# Minibinder variants against an Up-regulated in Daf-2 domain-containing protein

The target was an Up-regulated in Daf-2 domain-containing protein from Gammaproteobacteria, or possibly one domain of it.

Target sequence: MSRELTMYIRNDSSYDLKSYNITHTWNGHSNNLSGSNLAKGHRSNGQAITSGYNEHDWYTVQVTFADTKESVKMTDFYCDSSKSEKNVTLYIHDKYLDCAYSESKSDPDKHSSSCNKKHWT

The starting design was a 66-residue minibinder: SEELERMFREIYFRIKDENPGMSRPDLFSRAAKEMRRRGLPDPPESFYSDAPDEIDAEYDARKAAQ

This is the structural model for those sequences.
């Protein structure tokens, strides 16, 4: 069945983020996290998302870097949650996107699983 | 396996023919459900990691060849 996790973005890039937009999709459910002015090394506020068993998790991410005004995007990034995870973080790097889950409600960076990084197109 | 990936693609393409406006995540979800209804295992993780970049281009190429 379905369950709730908290989704975050963390800015691990060399730049402040002017804007960010992340959509999570699972089994016809869709939830969006967006915002502006995320400083280097900072984590966004959390967004509740729906996930669960026997279906797949997909993330579409778009970011504009403040210094360069360059926009990067990742469409339909595959990264499944497991049964016990409480949160997921999308880590924004200069050249690629990382995604990792944590079973710790209080420490999203205590990772229980992660997916292979994927370079921006 | 190559056979499972091929079967998944054929199901995906059929669902896309029937639902041309459906998003890729929803098409994947529908195809995975059909694989389960047939008693077939899920394709490997590498398929889901790679397929989003290629599957719709393959669909378009097949339609053009008809």
């Amino acid at each position: 069945m379905s369950r709730e996790l908290t989704m975050y973005i963390r800015n691990d890039s060399s730049y402040d983020l002017k804007s960010y937009n992340i959509t999570h999709t699972w089994n016809g459910h869709s939830n969006n996290l967006s915002g502006s002015n995320l400083a280097k090394g900072h984590r966004s506020n959390g967004q509740a998302i729906t996930s669960g068993y026997n279906e797949h998790d997909w993330y579409t991410v778009q970011v504009t870097f403040a210094d360069t005004k360059e926009s990067v995007k990742m469409t339909d990034f595959y990264c499944d949650s497991s049964k016990s995870e409480k949160n997921v973080t999308l880590y924004i790097h200069d050249k690629y996107l990382d995604c990792a889950y944590s079973e710790s409600k209080s420490d999203p960076d205590k990772h229980s699983s992660s997916c292979n990084k994927k370079h921006w197109t | 396996s190559e056979e499972l990936e091929r079967m998944f693609r054929e199901i995906y393409f059929r669902i896309k023919d029937e639902n041309p406006g459906m998003s890729r995540p929803d098409l994947f979800s529908r195809a995975a459900k059909e694989m389960r209804r047939r008693g077939l295992p899920d394709p490997p993780e590498s398929f889901y990691s790679d397929a989003p970049d290629e599957i719709d281009a393959e669909y378009d190429a097949r339609k053009a060849a008809q």

The site lay mostly on loops of the target, with Thr25 and Trp58 contributed by strands. It combined the aromatic side chains of His56, Trp58 and Tyr78 with polar and charged ones, including Asn27, Asn54, Glu55, Asp76 and Lys118. The binder met this surface with its second and third helices and the loop between them.

All structures and outcomes described here were predicted by computation, and none was measured in an experiment. Each variant was made from the running best, initially the starting design, and compared with it. Every replacement was in the binder.

## 1. Asp26→Tyr/Tyr48→Asn

Asp26 in helix 2 only grazed target Gly28, whereas Tyr48 in helix 3 lay against target His56, Trp58 and Tyr78 and hydrogen-bonded to the histidine. The variant ranked far worse and could not be placed reliably on the target. Losing a ring from among three aromatic neighbours was a likely cause, although the added bulk at position 26 may have contributed.

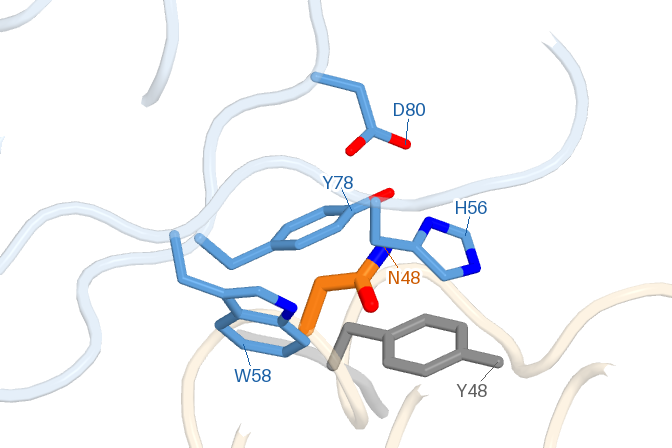
Tyr48→Asn overlaid on the earlier pose near target His56, Trp58 and Tyr78, with the old side chain gray, the new one orange and target residues blue. Throughout, dashed lines are the polar contacts of just the one model drawn; the description keeps to bonds found in a majority of the models.

## 2. Ser29→His/Asp42→Tyr

Both original residues made hydrogen bonds, Ser29 in helix 2 to target Glu55 and Asp42 in the loop to target His56. Predicted binding was much weaker, and no dependable binding mode emerged. The larger rings may not have fitted where short polar groups had bonded, but this pair alone could not show which mattered.

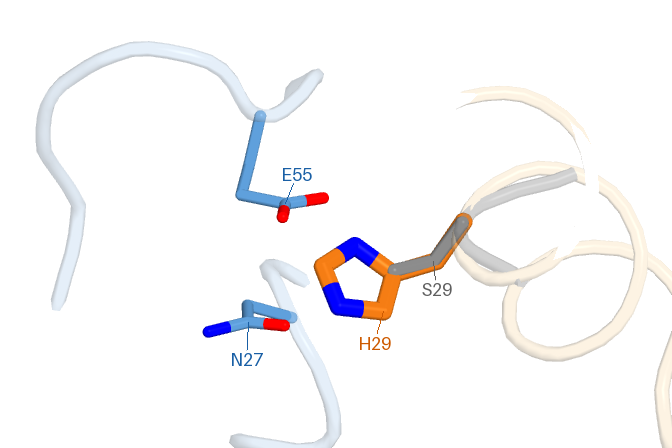
Ser29→His overlaid on the earlier pose, with target Asn27 and Glu55.

## 3. Asp42→Tyr

Here Asp42, the loop's partner for target His56, was replaced alone. The variant scored far below the starting design, and its position on the target was uncertain. This replacement was thus enough to do the damage without Ser29→His, probably because tyrosine could not reproduce the bond between a compact carboxylate and the histidine.

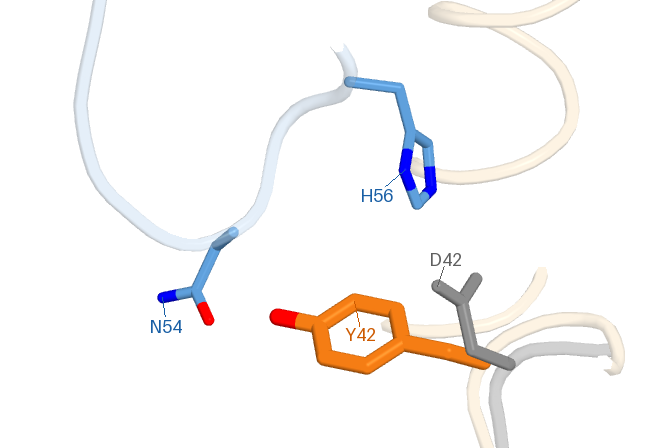
Asp42→Tyr superimposed on the earlier pose, with target Asn54 and His56.

## 4. Asp42→Thr

Threonine, small and polar but uncharged, replaced the aspartate bonded to target His56. The change was predicted to be severely damaging, leaving no well-defined complex. Bulk alone therefore seemed a poor explanation at this position, and the charge or bonding geometry of aspartate a better one.

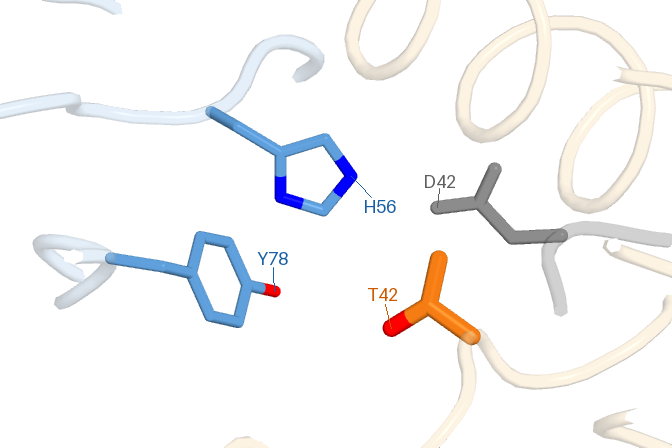
Asp42→Thr beside target His56 and Tyr78.

## 5. Arg24→Glu/Arg36→Met

In helix 2, Arg24 formed a salt bridge with target Asp76. Arg36 formed another with target Glu55, and also rested on target Asn54 and hydrogen-bonded to its backbone. Replacing both was predicted to diminish binding greatly, and no reliable placement was found. Glutamate presumably faced a like charge, while methionine could not pair with an acid; their separate effects were unresolved.

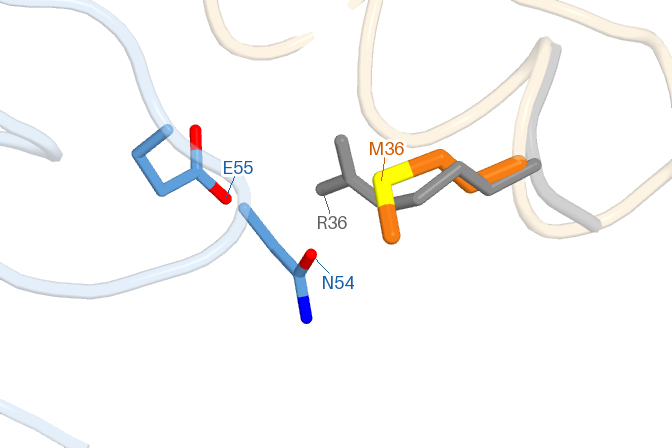
Arg36→Met overlaid on the earlier pose, with target Asn54 and Glu55.

## 6. Ser49→Phe

Ser49 in helix 3 made only glancing contact with target Tyr78 and Lys118. With phenylalanine there, the design ranked far better and became the running best. Phe49 packed against target Tyr78, Cys115 and Asn116, and its backbone hydrogen-bonded to target Lys118. The large ring probably buried surface that serine had left uncovered, extending the interface at little cost.

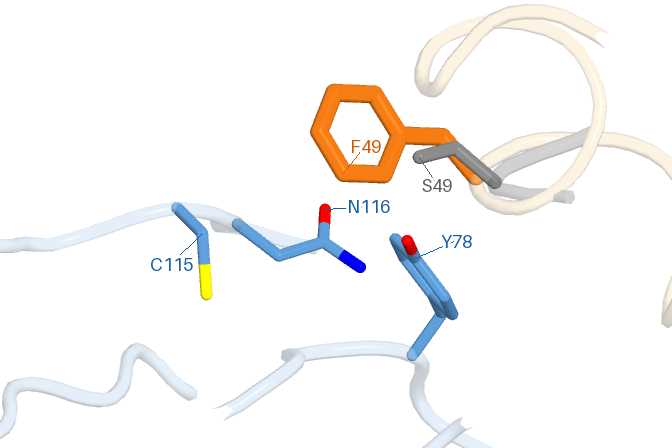
Ser49→Phe with target Tyr78, Cys115 and Asn116.

## 7. Asp42→Asn

In the design now carrying Phe49, the loop aspartate bonded to target His56 was exchanged for its neutral amide counterpart. The variant scored far below the running best. Asn42 kept no lasting contact with the target. Since the two side chains are almost the same size, this suggested that the interaction relied on the carboxylate.

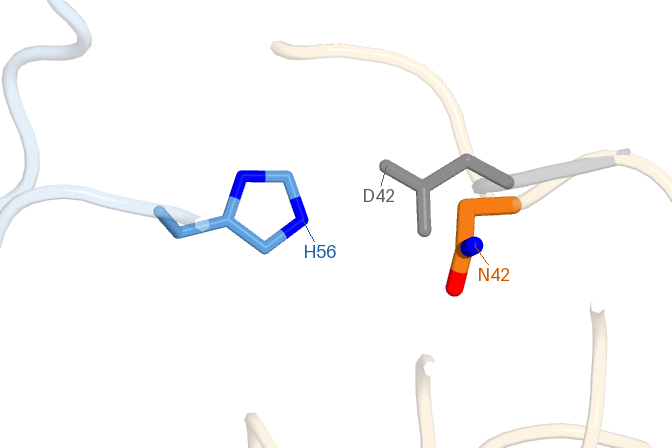
Asp42→Asn next to target His56.

## 8. Phe28→His/Glu45→Pro

Phe28 in helix 2 leaned on target Trp58, and Glu45 in helix 3 on target Tyr78. Predicted binding was far weaker after the double replacement, with no trustworthy arrangement of the two chains. Histidine made a hydrophobic contact more polar, and proline restricted the backbone at the start of helix 3. Either could have been responsible.

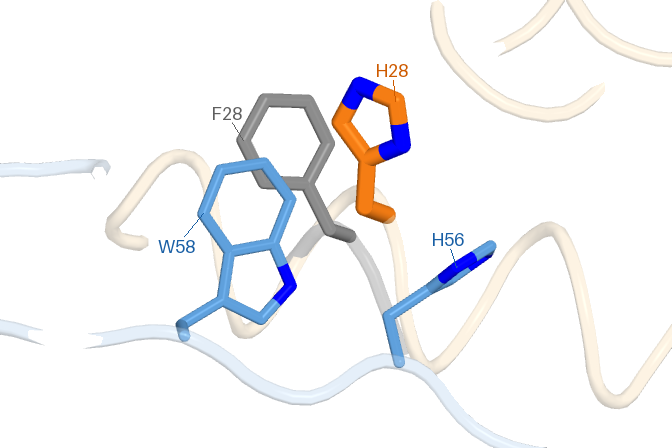
Phe28→His with target His56 and Trp58.

## 9. Asp42→Glu/Tyr48→Asp

Asp42 and Tyr48 both hydrogen-bonded to target His56, and the tyrosine also packed among the target's aromatic residues. This variant ranked far worse, and its binding mode was unresolved. Glutamate retained the charge at position 42 but lengthened the side chain, while aspartate put a charge in place of a ring. The latter might have sufficed, so the result did not settle whether glutamate could serve at 42.

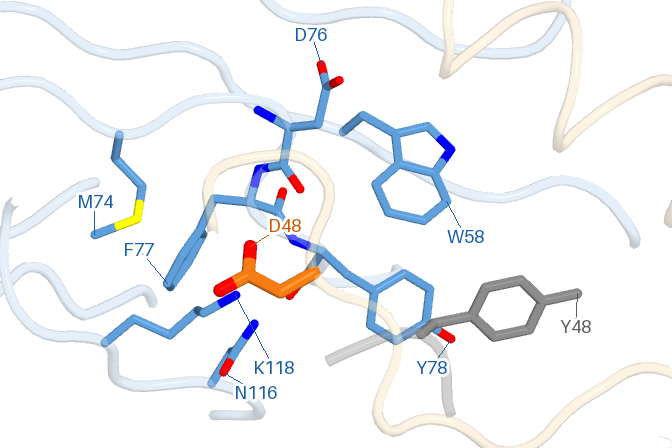
Tyr48→Asp superimposed on the earlier pose, with target residues including Trp58, Asp76 and Tyr78.

## 10. Glu45→Leu/Pro52→Asp

Along helix 3, Glu45 touched target Tyr78, and Pro52 sat against target Trp58 and Asp76. The pair of replacements was predicted to be highly damaging, and the binder had no clear placement. An acid at 52 may have been repelled by target Asp76 while giving up proline's nonpolar packing, though the leucine could also have played a part.

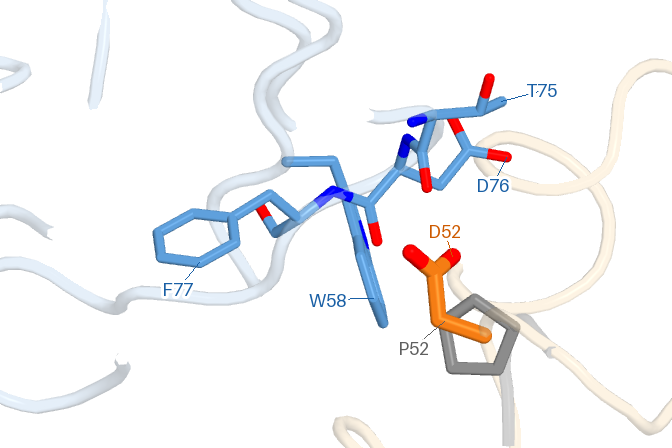
Pro52→Asp overlaid on the earlier pose, with target Trp58, Thr75, Asp76 and Phe77.

## 11. Pro25→Tyr/Asp42→Tyr

Pro25 in helix 2 nestled against target Thr25, Trp58 and Asp76, while Asp42 held target His56. With tyrosine at both positions, the design scored far below the running best and yielded no convincing complex. Asp42→Tyr had already been damaging alone, so little could be concluded about position 25.

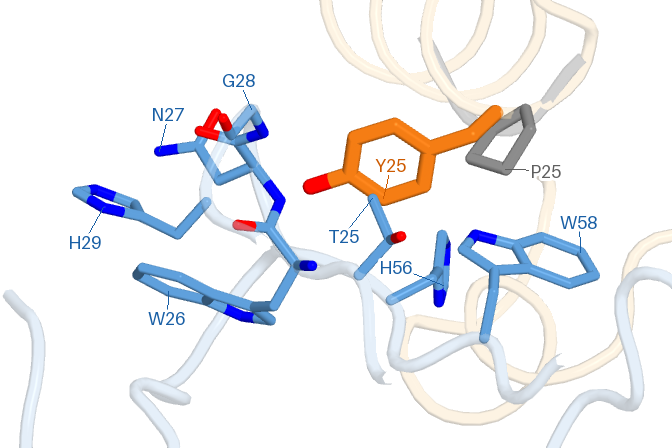
Pro25→Tyr overlaid on the earlier pose, with target residues including Thr25, His56 and Trp58.

## 12. Phe28→Met/Glu45→Asp

Phe28 and Glu45, which packed against target Trp58 and Tyr78 respectively, were again replaced together. The combination was predicted to be advantageous, and both replacements were carried forward. Met28 maintained the contact with Trp58, while Asp45 stayed against Tyr78 and added a hydrogen bond to it. The shorter acid may have placed its carboxylate better, and flexible methionine may have adapted well to the indole ring, but neither effect was isolated.

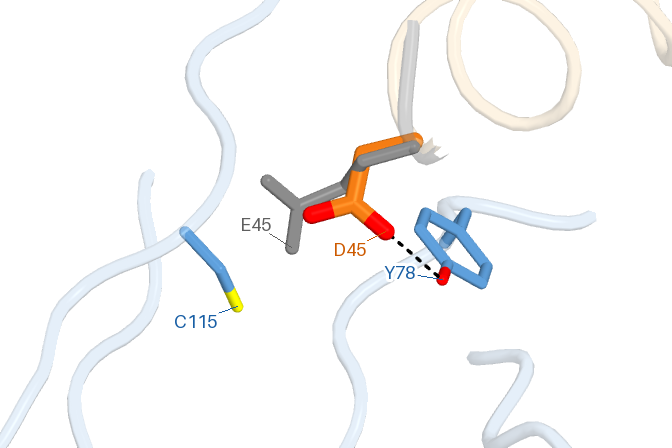
Glu45→Asp with target Tyr78 and Cys115.

## 13. Pro44→Asp

Pro44, in the loop before helix 3, had no persistent contact with the target. Aspartate was predicted to be tolerated, ranking about level with the running best, and was not kept. Asp44 did not engage the target either, which probably explained why such different chemistry mattered so little.

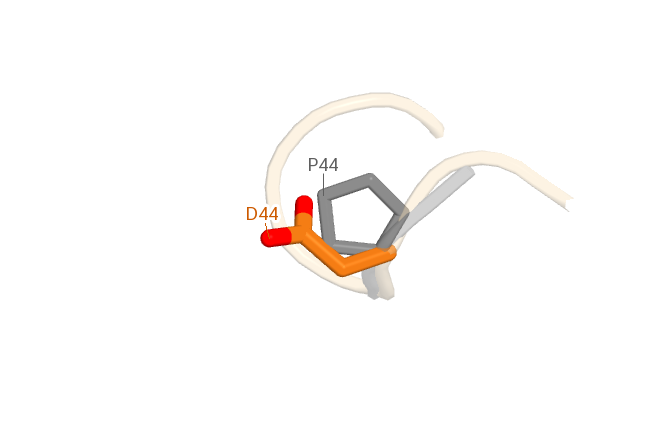
Pro44→Asp, with no target residue near enough to be drawn.

## 14. Arg24→Ile

Arg24 both lay against target Asp76 and formed a salt bridge with it. Isoleucine was predicted to diminish binding sharply. Ile24 still touched Asp76, but the salt bridge was gone, and the binder's Asp53 now lay close to that target acid. Arginine's positive charge therefore seemed to matter more than its packing, perhaps partly by offsetting repulsion between the acids.

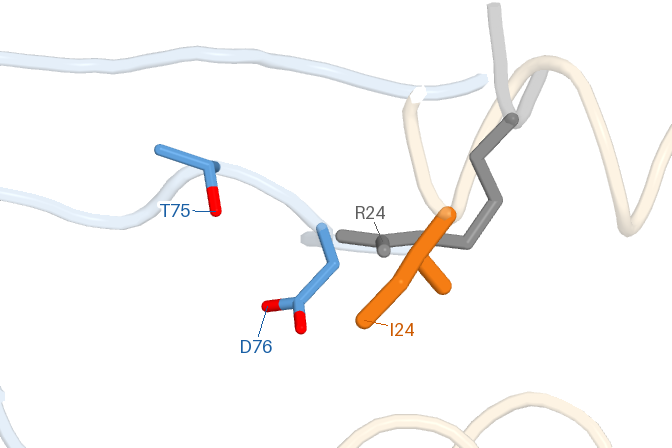
Arg24→Ile beside target Thr75 and Asp76.

## 15. Tyr48→Ile

Tyr48, packed against target His56, Trp58 and Tyr78 and hydrogen-bonded to the first, was this time replaced alone. The variant ranked far worse and could not be positioned with confidence. Hydrophobic character was apparently insufficient here, as a short, branched side chain lacks the reach and flat face of a ring.

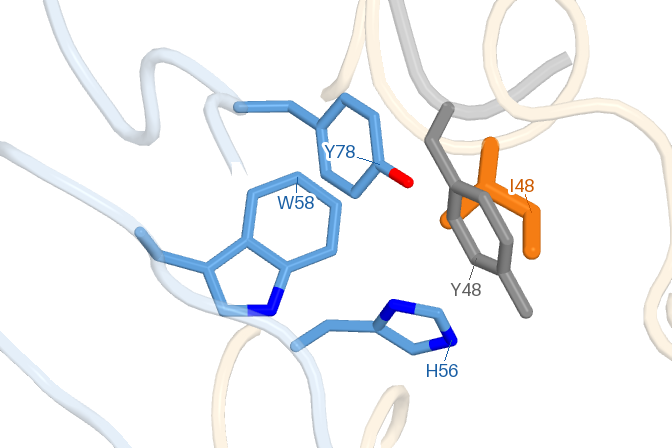
Tyr48→Ile superimposed on the earlier pose, with target His56, Trp58 and Tyr78.

## 16. Met28→Leu

Met28 rested on target Trp58 and was exchanged for another nonpolar residue of similar size. The variant scored below the running best. Leu28 still touched Trp58, but the binder's Arg24 lost its packing against target Asp76. Branching may have shifted helix 2 a little, although the contacts at position 28 itself did not explain the result.

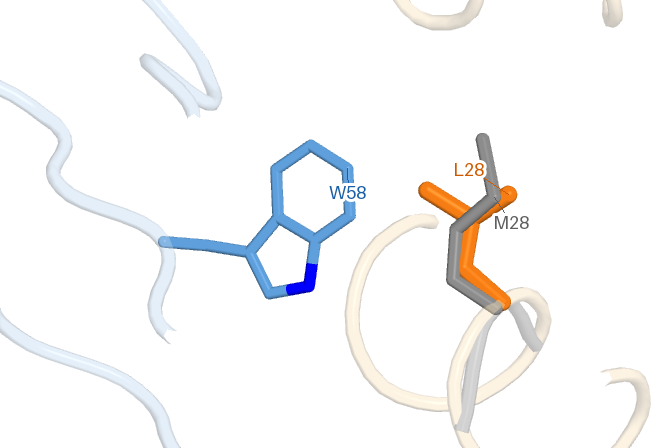
Met28→Leu against target Trp58.

## 17. Asp45→Gln/Asp56→Ile

Asp45 packed against target Tyr78 and hydrogen-bonded to it, whereas the binder's Asp56, farther along helix 3, had no stable target contact. Predicted binding was much weaker. Gln45 retained the packing without the hydrogen bond, and Ile56 remained unengaged. The binder's Phe49 also traded its packing against target Tyr78 and Cys115 for Phe77 and Lys118. The lost bond was a plausible cause, but an indirect effect of Ile56 could not be excluded.

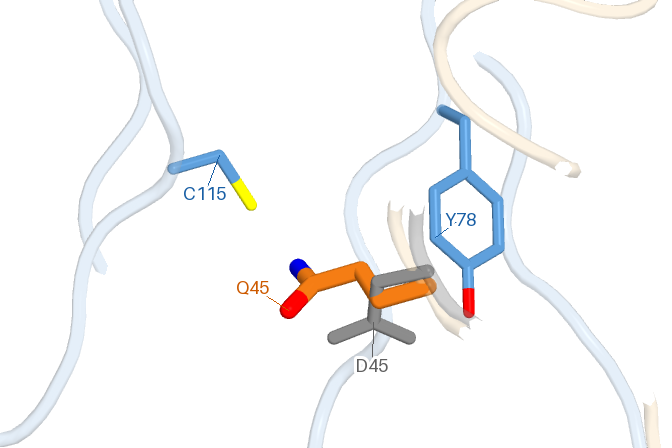
Asp45→Gln with target Tyr78 and Cys115.

## 18. Ser23→Lys/Tyr48→Phe

Ser23, in the loop before helix 2, made no consistent target contact. Tyr48 sat among target His56, Trp58 and Tyr78, with a hydrogen bond to His56. Together the replacements were predicted to boost binding, and the variant became the running best.

Phe48 kept the same aromatic neighbours without the hydrogen bond, suggesting that the ring was what this position needed. Lys23 found no steady partner, though a longer-range charge effect was possible, so the gain could not be assigned to either replacement. The binder's Phe49 switched to target Phe77 and Lys118 as in variant 17, so that shift alone explained neither outcome.

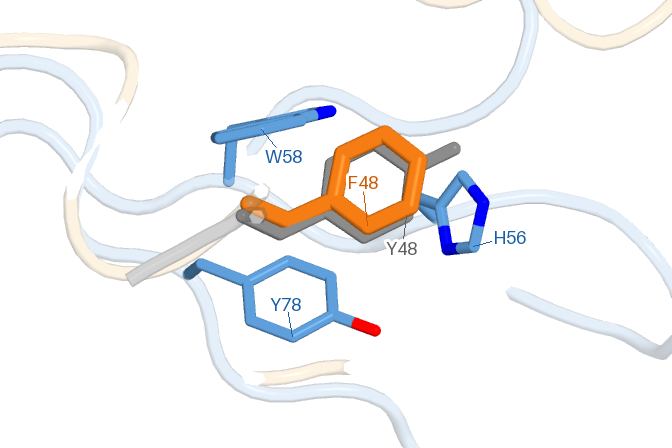
Tyr48→Phe among target His56, Trp58 and Tyr78.

## 19. Arg24→Gln/Pro25→Phe

Arg24 supplied the salt bridge to target Asp76, and neighbouring Pro25 fitted against target Thr25, Trp58 and Asp76. The variant ranked far worse, with no credible bound arrangement. Loss of the positive charge was a likely contributor, as in variant 14, and phenylalanine may also have been too large for the space that proline occupied.

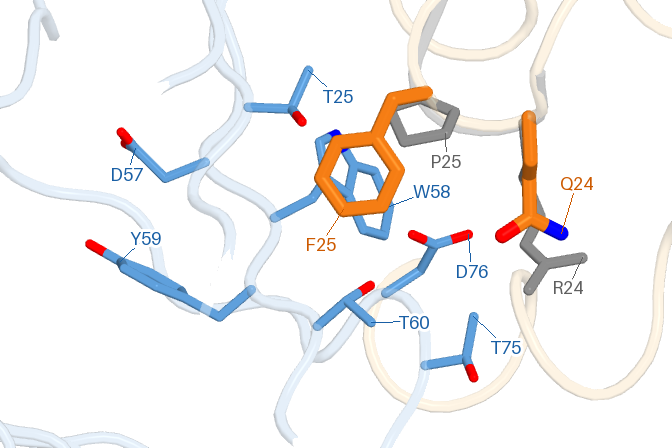
Arg24→Gln/Pro25→Phe overlaid on the earlier pose, with target residues including Thr25, Trp58 and Asp76.

## The final design and what the predictions favored

The best design overall was variant 18, which carried Ser23→Lys/Phe28→Met/Glu45→Asp/Tyr48→Phe/Ser49→Phe. It ranked far better than the starting design, and its interface was predicted with confidence.

Final sequence: SEELERMFREIYFRIKDENPGMKRPDLMSRAAKEMRRRGLPDPPDSFFFDAPDEIDAEYDARKAAQ

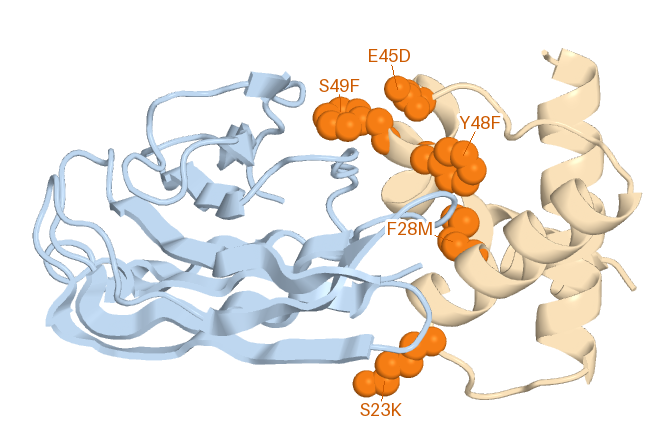
The whole final complex, with the target pale blue, the binder pale orange and side chains that differ from the start as orange spheres.

The predictions favored a binder that covered the target's aromatic residues closely. This meant a ring at binder position 48, against target His56, Trp58 and Tyr78, and phenylalanine at 49, reaching target Phe77, Asn116 and Lys118. The binder's Pro25, Met28 and Pro52 completed the packing around target Trp58, with methionine preferred to leucine at 28. The two prolines were only replaced in combinations, so their individual importance remained uncertain.

Among polar contacts, the clearest preferences were for aspartate at 42, bonded to target His56, and arginine at 24, paired with target Asp76. Aspartate at 45, bonded to target Tyr78, was favored in combination with Met28. The final interface also retained hydrogen bonds from binder Ser29 and Lys33 to target Glu55 and Asn27, and salt bridges from binder Arg36 and Asp53 to target Glu55 and Lys118, respectively.

The predictions argued against neutral residues at 42, even asparagine, against removing the positive charge at 24, and against nonaromatic side chains at 48. They favored keeping these anchors while adding contact where a small side chain had scarcely reached the target.